Biochemist: What surface does this minibinder cover on its target, a eukaryotic deoxyuridine 5'-triphosphate nucleotidohydrolase?

Target: MDSTPSAPTSPLPKRQKPNPVNDDEPSISTTMSSTPAVTKVDAAPPLLIKKLSEKARLPTRGSAFAAGYDIYAAKETVVPARGKVLVDTDISMAVPAGTYGRIAPRSGLASKHMIDTGAGVIDADYRGQVKVLLFNHGEKDFEIKEGDRIAQLVLERIYTPEVVEVEALEESVRGEGGFGSTG

Starting binder: GDEFEALLAAARARLRELEEMFERGASPREFMRALKAFFERFEGLEDEDGELDAELDNLFIRYDRAEKAARGFRYYSVSDFSEEFLERIPR

The two are predicted to dock like this:
Amino acid sequence: MDSTPSAPTSPLPKRQKPNPVNDDEPSISTTMSSTPAVTKVDAAPPLLIKKLSEKARLPTRGSAFAAGYDIYAAKETVVPARGKVLVDTDISMAVPAGTYGRIAPRSGLASKHMIDTGAGVIDADYRGQVKVLLFNHGEKDFEIKEGDRIAQLVLERIYTPEVVEVEALEESVRGEGGFGSTG
Amino acid sequence: GDEFEALLAAARARLRELEEMFERGASPREFMRALKAFFERFEGLEDEDGELDAELDNLFIRYDRAEKAARGFRYYSVSDFSEEFLERIPR
Repeated sequence: MDSTPSAPTSPLPKRQKPNPVNDDEPSISTTMSSTPAVTKVDAAPPLLIKKLSEKARLPTRGSAFAAGYDIYAAKETVVPARGKVLVDTDISMAVPAGTYGRIAPRSGLASKHMIDTGAGVIDADYRGQVKVLLFNHGEKDFEIKEGDRIAQLVLERIYTPEVVEVEALEESVRGEGGFGSTG
Repeated sequence: GDEFEALLAAARARLRELEEMFERGASPREFMRALKAFFERFEGLEDEDGELDAELDNLFIRYDRAEKAARGFRYYSVSDFSEEFLERIPR
């Protein structure tokens, strides 16, 4: 299809060339710059957070390497010795399409205070408050203060492709060898 | 100073040992004891970038997922969390 002039006098696109001095392209996680239109295959949509009160805190990553987002308590509460509690976060969220959220424990709380999370999957269409279920396996009450980091949120990619029936499967290295045969 | 750097190096070495314990499938009891000992020995130690804390929590995210899967932990949706739900769940 020939829609414009016959002579490409210069194939210089009118260019929004990135700053060429910096050869690092922005990854999916950019903080201050507008993201290029194509960053990497399958760039993740943002994690959208709504604060339900002025006490809510946005989930945060403790470093550029953190896999989880810190989740903060919205108010003081106590996890009774040998007991359990639902902790308010006063946030709701839209996890990115193609993911679900998993509430995971923090290593320090688990090891020092025997605090565990009682599982929590956040489906992509859930819009209620995210409450955190904590178990206290220890012998002392555990006090939570407003603003404490009580859990982590991990966003996990899932695929839900169409199911296609076939009559035969291609051979693979494992083949029908089953458990542990590759390798 | 030199003592801080030595302590930080020891903490990083122990973290690698914790990761190796997880990778070889150490029991939950063994792993949690080692993790608790890590915090007891290195409590208050911070590198400026928070890398040590992040690495520990990254390892623990992996550990927790594997441990819960191994014991057949039943996942619940956060949408089910209520006071009545809390009364009915185990533990």

Structural biologist: The binder's second and third helices cover the target's short helix around Ser107 and nearby loops. Its tail follows the target's Val121 strand and reaches Leu86, Leu133 and Phe135. All structures and outcomes here are predictions, untested by experiment.

Biochemist: With the starting design as the template, what does Ile89Asp do?

Structural biologist: It ranks worse. Ile89, near the binder's end, packs against the target's Lys84, Leu133 and Phe135, and its backbone hydrogen-bonds to Lys84. Aspartate holds none of these, probably because a short, charged side chain suits this greasy patch poorly.

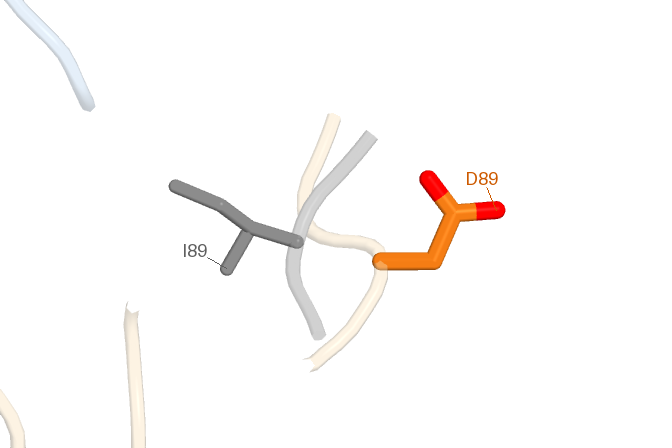
Ile89Asp with the old binder overlaid on the new pose, old side chain gray and new orange, and no target residue near enough to appear in blue. In every panel, a dashed line is a polar contact in that particular model; a bond that most other predictions lack is treated as absent in the text.

Biochemist: And Ala69Lys/Phe81Asp?

Structural biologist: That variant is inferior by the score. Position 69 has no stable target contact either way. In the tail, Phe81 lies against the target's Leu86, Gly120, Lys131 and Leu133, whereas aspartate keeps only Lys131, forming a salt bridge. Lost nonpolar packing is a plausible cause, though the mutations aren't separated.

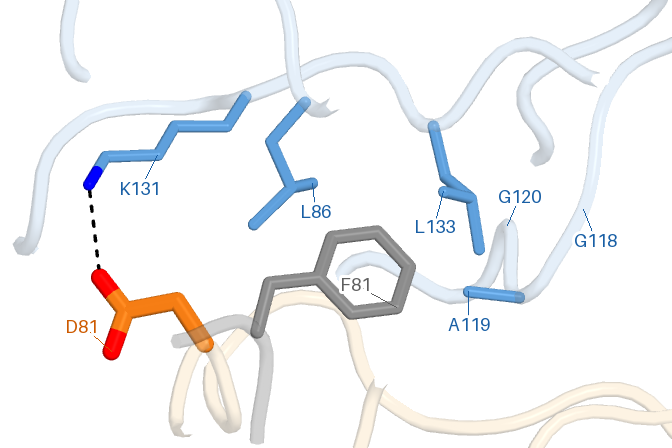
Phe81Asp amid the target's Leu86, Lys131 and Leu133.

Biochemist: What about Phe81Leu?

Structural biologist: It ranks about level, and the template stays. Leucine still meets the target's Leu86 and Leu133, trading Gly120 and Lys131 for Ala119. Nonpolar bulk appears sufficient here, without an aromatic ring.

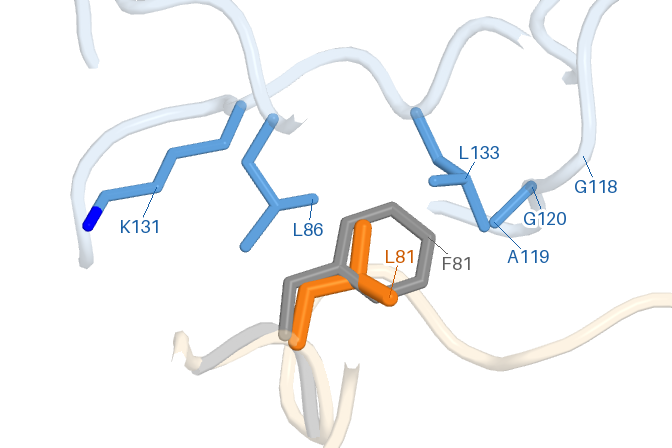
Phe81Leu with the target's Leu86, Ala119 and Leu133.

Biochemist: How does Tyr76Ser/Val78Tyr fare?

Structural biologist: It is less likely to bind, by the model. Both positions keep their backbone hydrogen bonds to the target's Val121. Tyr78 retains valine's packing on target Gly120, Val121, Ile122, Tyr126 and Val130, and adds Ile103 and Lys131. However, the binder's Ser79 loses Tyr126, and its Phe81 loses Leu86 and Lys131. The larger ring may displace its neighbors, but Ser76 could also contribute.

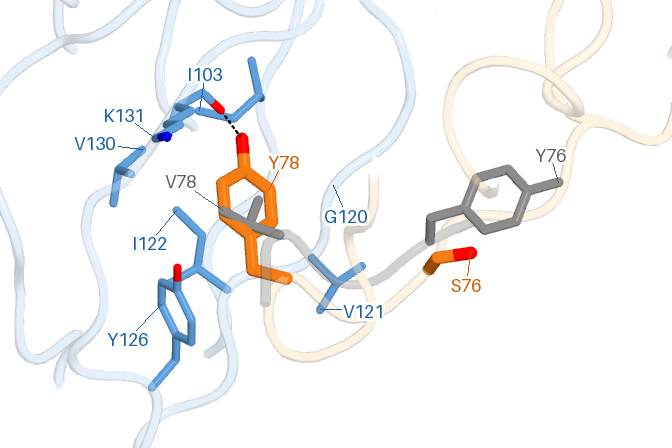
Tyr76Ser/Val78Tyr by the target's Val121, Tyr126 and Lys131.

Biochemist: And Val78Ile/Glu83Gln?

Structural biologist: It ranks far worse, and the model cannot place the binder reliably. In the template, Val78 nestles against the target's strand, while Glu83, in the last helix, only grazes target Leu86. Without a trustworthy complex, I can't assign the damage to either mutation.

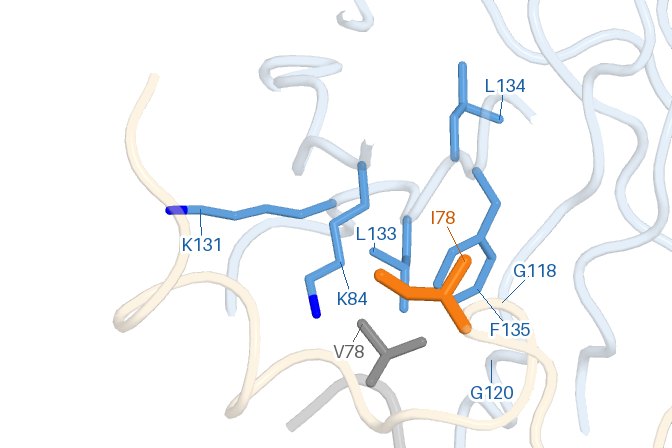
Val78Ile overlaid on the earlier design's pose, with the target's Gly120, Lys131 and Leu133.

Biochemist: What happens with Asp57Ile/Lys68His, in the third helix?

Structural biologist: It is far inferior by the score, with no dependable docking. The binder's Asp57 hydrogen-bonds to the side chain and backbone of target Ser107, and its Lys68 forms a salt bridge with target Asp116. Isoleucine's side chain cannot hydrogen-bond and histidine is mostly uncharged, so either loss could matter.

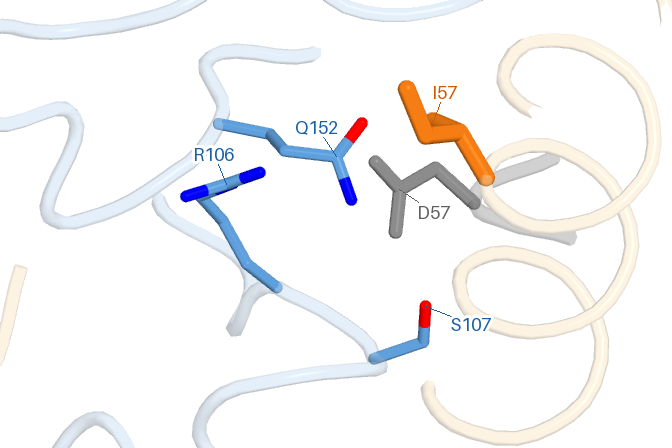
Asp57Ile overlaid on the earlier design's pose, near the target's Arg106, Ser107 and Gln152.

Biochemist: What about Phe73Leu, just past that helix?

Structural biologist: Its rank is essentially unchanged, so it isn't adopted. Phe73 rests on the target's Gly118 and Ala119, and leucine lets go of both. The binder's Arg71 loses its salt bridge to target Asp116, while its Tyr76 gains a backbone hydrogen bond to Ala119. The ring seems dispensable, or its loss is offset.

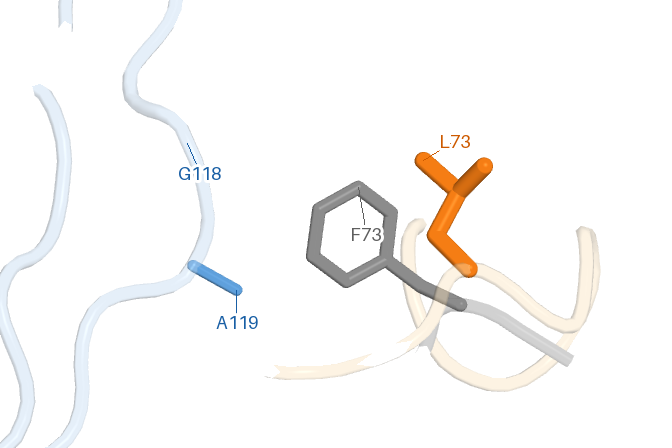
Phe73Leu beside the target's Gly118 and Ala119.

Biochemist: And Phe60Met?

Structural biologist: By the model, it is much less likely to bind, and its placement becomes uncertain. From the third helix, Phe60 covers the target's Pro105, Arg106, Ser107 and Ala110. Methionine is also nonpolar, but slim and flexible, which suggests this site needs a broad, rigid ring.

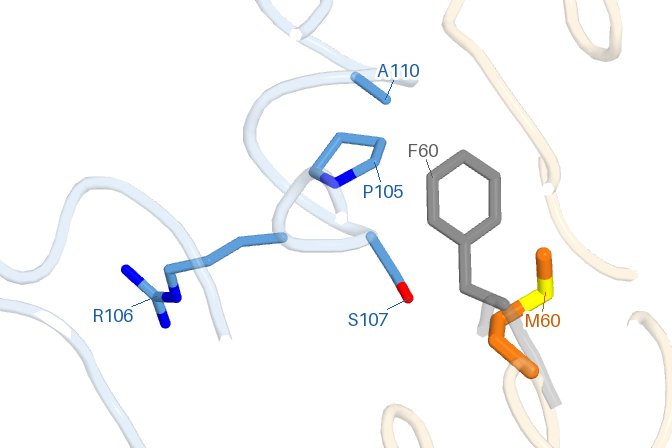
Phe60Met with the target's Pro105, Arg106, Ser107 and Ala110.

Biochemist: How does Leu56Phe/Phe60Arg compare?

Structural biologist: It ranks far worse. Position 56 merely brushes the target's Ser107 with either side chain. Arg60 keeps Pro105 and Ser107 but loses Arg106 and Ala110, and the binder's Met32 comes away from target Ala110 and Ser111. That fits a need for the ring at 60, though Phe56 may share the blame.

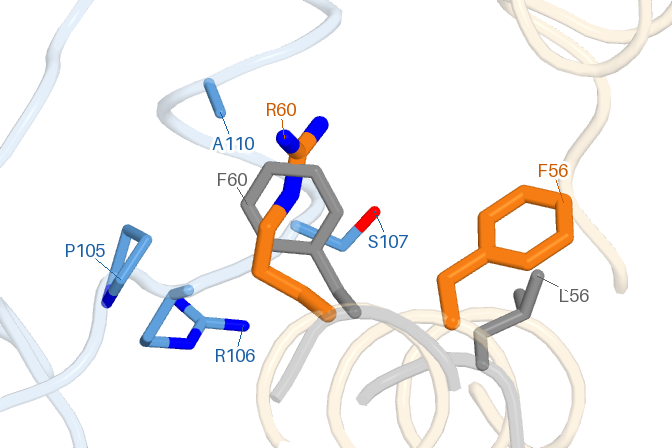
Leu56Phe/Phe60Arg near the target's Pro105, Ser107 and Ala110.

Biochemist: What does Phe39Val/Val78Pro do?

Structural biologist: The pair is inferior by the score. In the second helix, Phe39 touches the target's Ser107, Gly108 and Lys112, while the smaller valine reaches only Lys112. Proline, lacking a backbone amide hydrogen, loses the bond to target Val121 and keeps only Ile122 and Tyr126. Both regions lose contact, so either could be responsible.

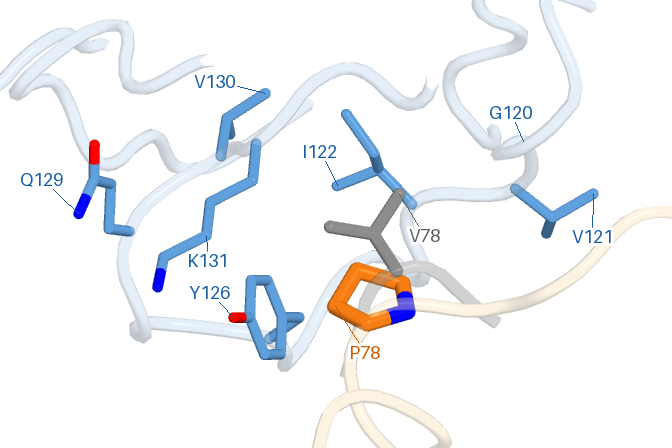
Val78Pro by the target's Val121, Ile122 and Tyr126.

Biochemist: And Gly50Ala, early in the third helix?

Structural biologist: It ranks better and becomes the template. Glycine has no lasting target contact, and alanine only skims the target's Gly62 and Ser63. The binder's Glu46 also gains a salt bridge with target Lys112. Alanine favors helices more than glycine does, so it may steady this segment.

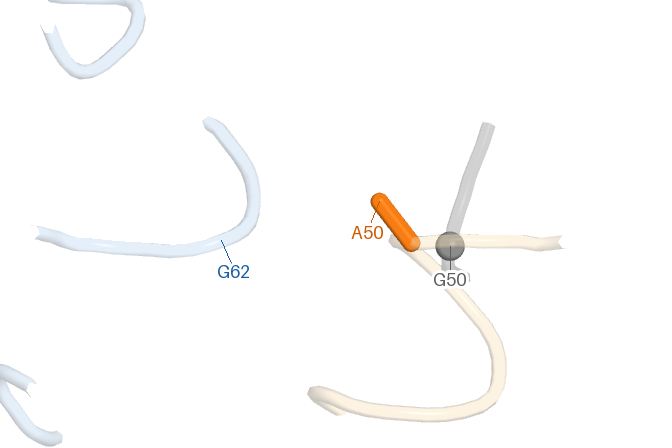
Gly50Ala near the target's Gly62.

Biochemist: On that template, what about Phe39Tyr/Glu51Asp?

Structural biologist: It is superior by the score, and both mutations carry forward. Tyrosine preserves the ring's packing on the target's Ser107, Gly108, Ser111 and Lys112, and adds hydrogen bonds to Ser107 and the Gly108 backbone. Position 51 hardly reaches target Ser63 before or after. The hydroxyl is an attractive explanation on this polar surface, but no variant isolates it.

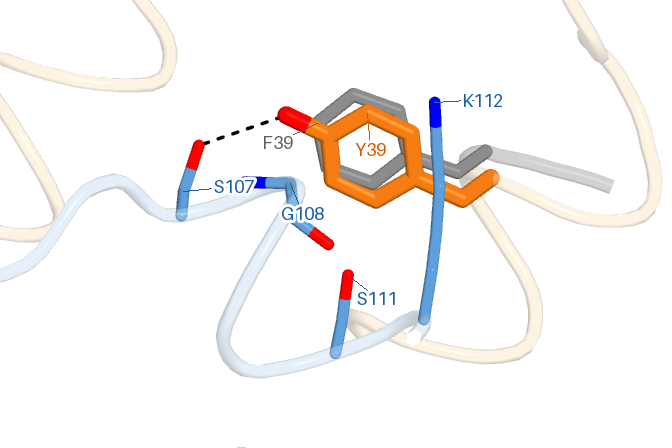
Phe39Tyr against the target's Ser107, Gly108, Ser111 and Lys112.

Biochemist: And Ser82Glu, in the tail?

Structural biologist: That makes binding less likely, by the model. Serine grazes the target's Leu86, and glutamate makes no persistent contact. The binder's Tyr76 loses target Gly118 and Leu133, and the binder's own Leu86 loses its backbone hydrogen bond to target Lys84. The longer, charged side chain may unsettle the tail.

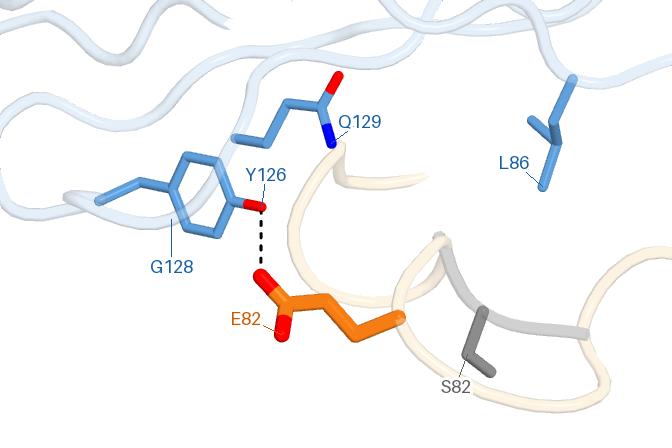
Ser82Glu with the target's Leu86, Tyr126 and Gln129.

Biochemist: What about Asp57Asn/Ser82Glu?

Structural biologist: It ranks worse than the template. Here Asp57 has a salt bridge with the target's Arg106, although it also sits near the like-charged Asp70. Neutral asparagine keeps Gln152 and the Ser107 backbone bond, but loses the bridge and the other Ser107 bond. The tail losses recur, and since Ser82Glu hurts alone, the cost of Asn57 is unclear.

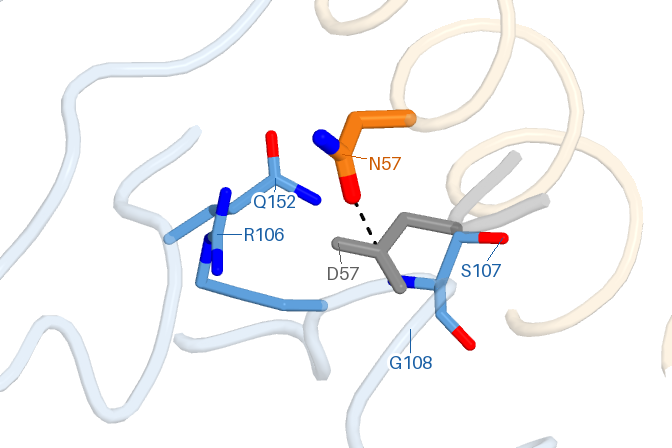
Asp57Asn near the target's Arg106, Ser107 and Gln152.

Biochemist: And Val78Ile alone?

Structural biologist: It is inferior by the score. Isoleucine keeps all of valine's partners, including the backbone bond to target Val121, while the binder's Tyr76 loses target Gly118 and Leu133. The extra carbon may nudge the tail, but local contacts don't explain the decline. This is milder than Val78Ile/Glu83Gln, though the templates differ.

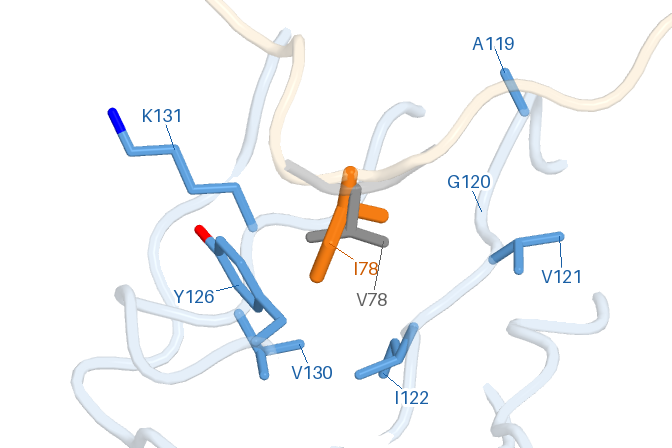
Val78Ile among the target's Val121, Ile122, Tyr126 and Val130.

Biochemist: Which design comes out best overall?

Structural biologist: Phe39Tyr/Gly50Ala/Glu51Asp, which ranks better than the start and has a confidently predicted interface.

Its sequence: GDEFEALLAAARARLRELEEMFERGASPREFMRALKAFYERFEGLEDEDADLDAELDNLFIRYDRAEKAARGFRYYSVSDFSEEFLERIPR

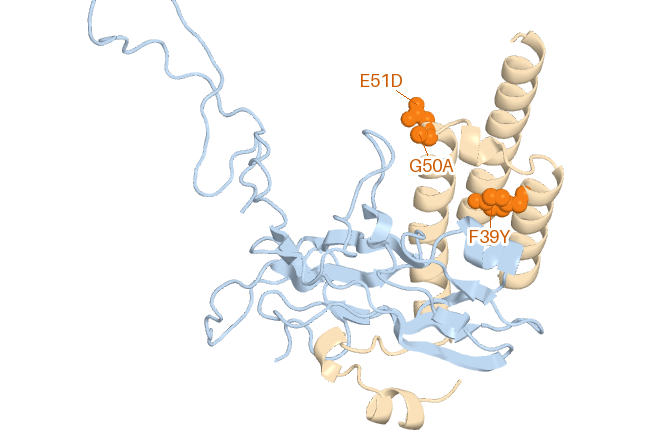
The final complex, with the target pale blue, the binder pale orange and side chains differing from the start as orange spheres.

Biochemist: So what does this target want from a binder?

Structural biologist: Around the target's Ser107, the predictions favor rings and well-placed polar groups: phenylalanine at binder position 60, probably tyrosine at 39, and probably aspartate at 57. Alanine is preferred over glycine at 50. The best design also pairs its Asp64 with target Arg102 and its Lys68 with target Asp116, though neither is tested alone.

In the binder's tail, they favor backbone pairing to target Val121 from positions 76 and 78, a compact valine at 78, phenylalanine or leucine at 81, and nonpolar isoleucine at 89. The ring at 73 looks optional. They argue against replacing Phe60, enlarging Val78 or making it proline, and putting acidic side chains at 82, 89 and probably 81.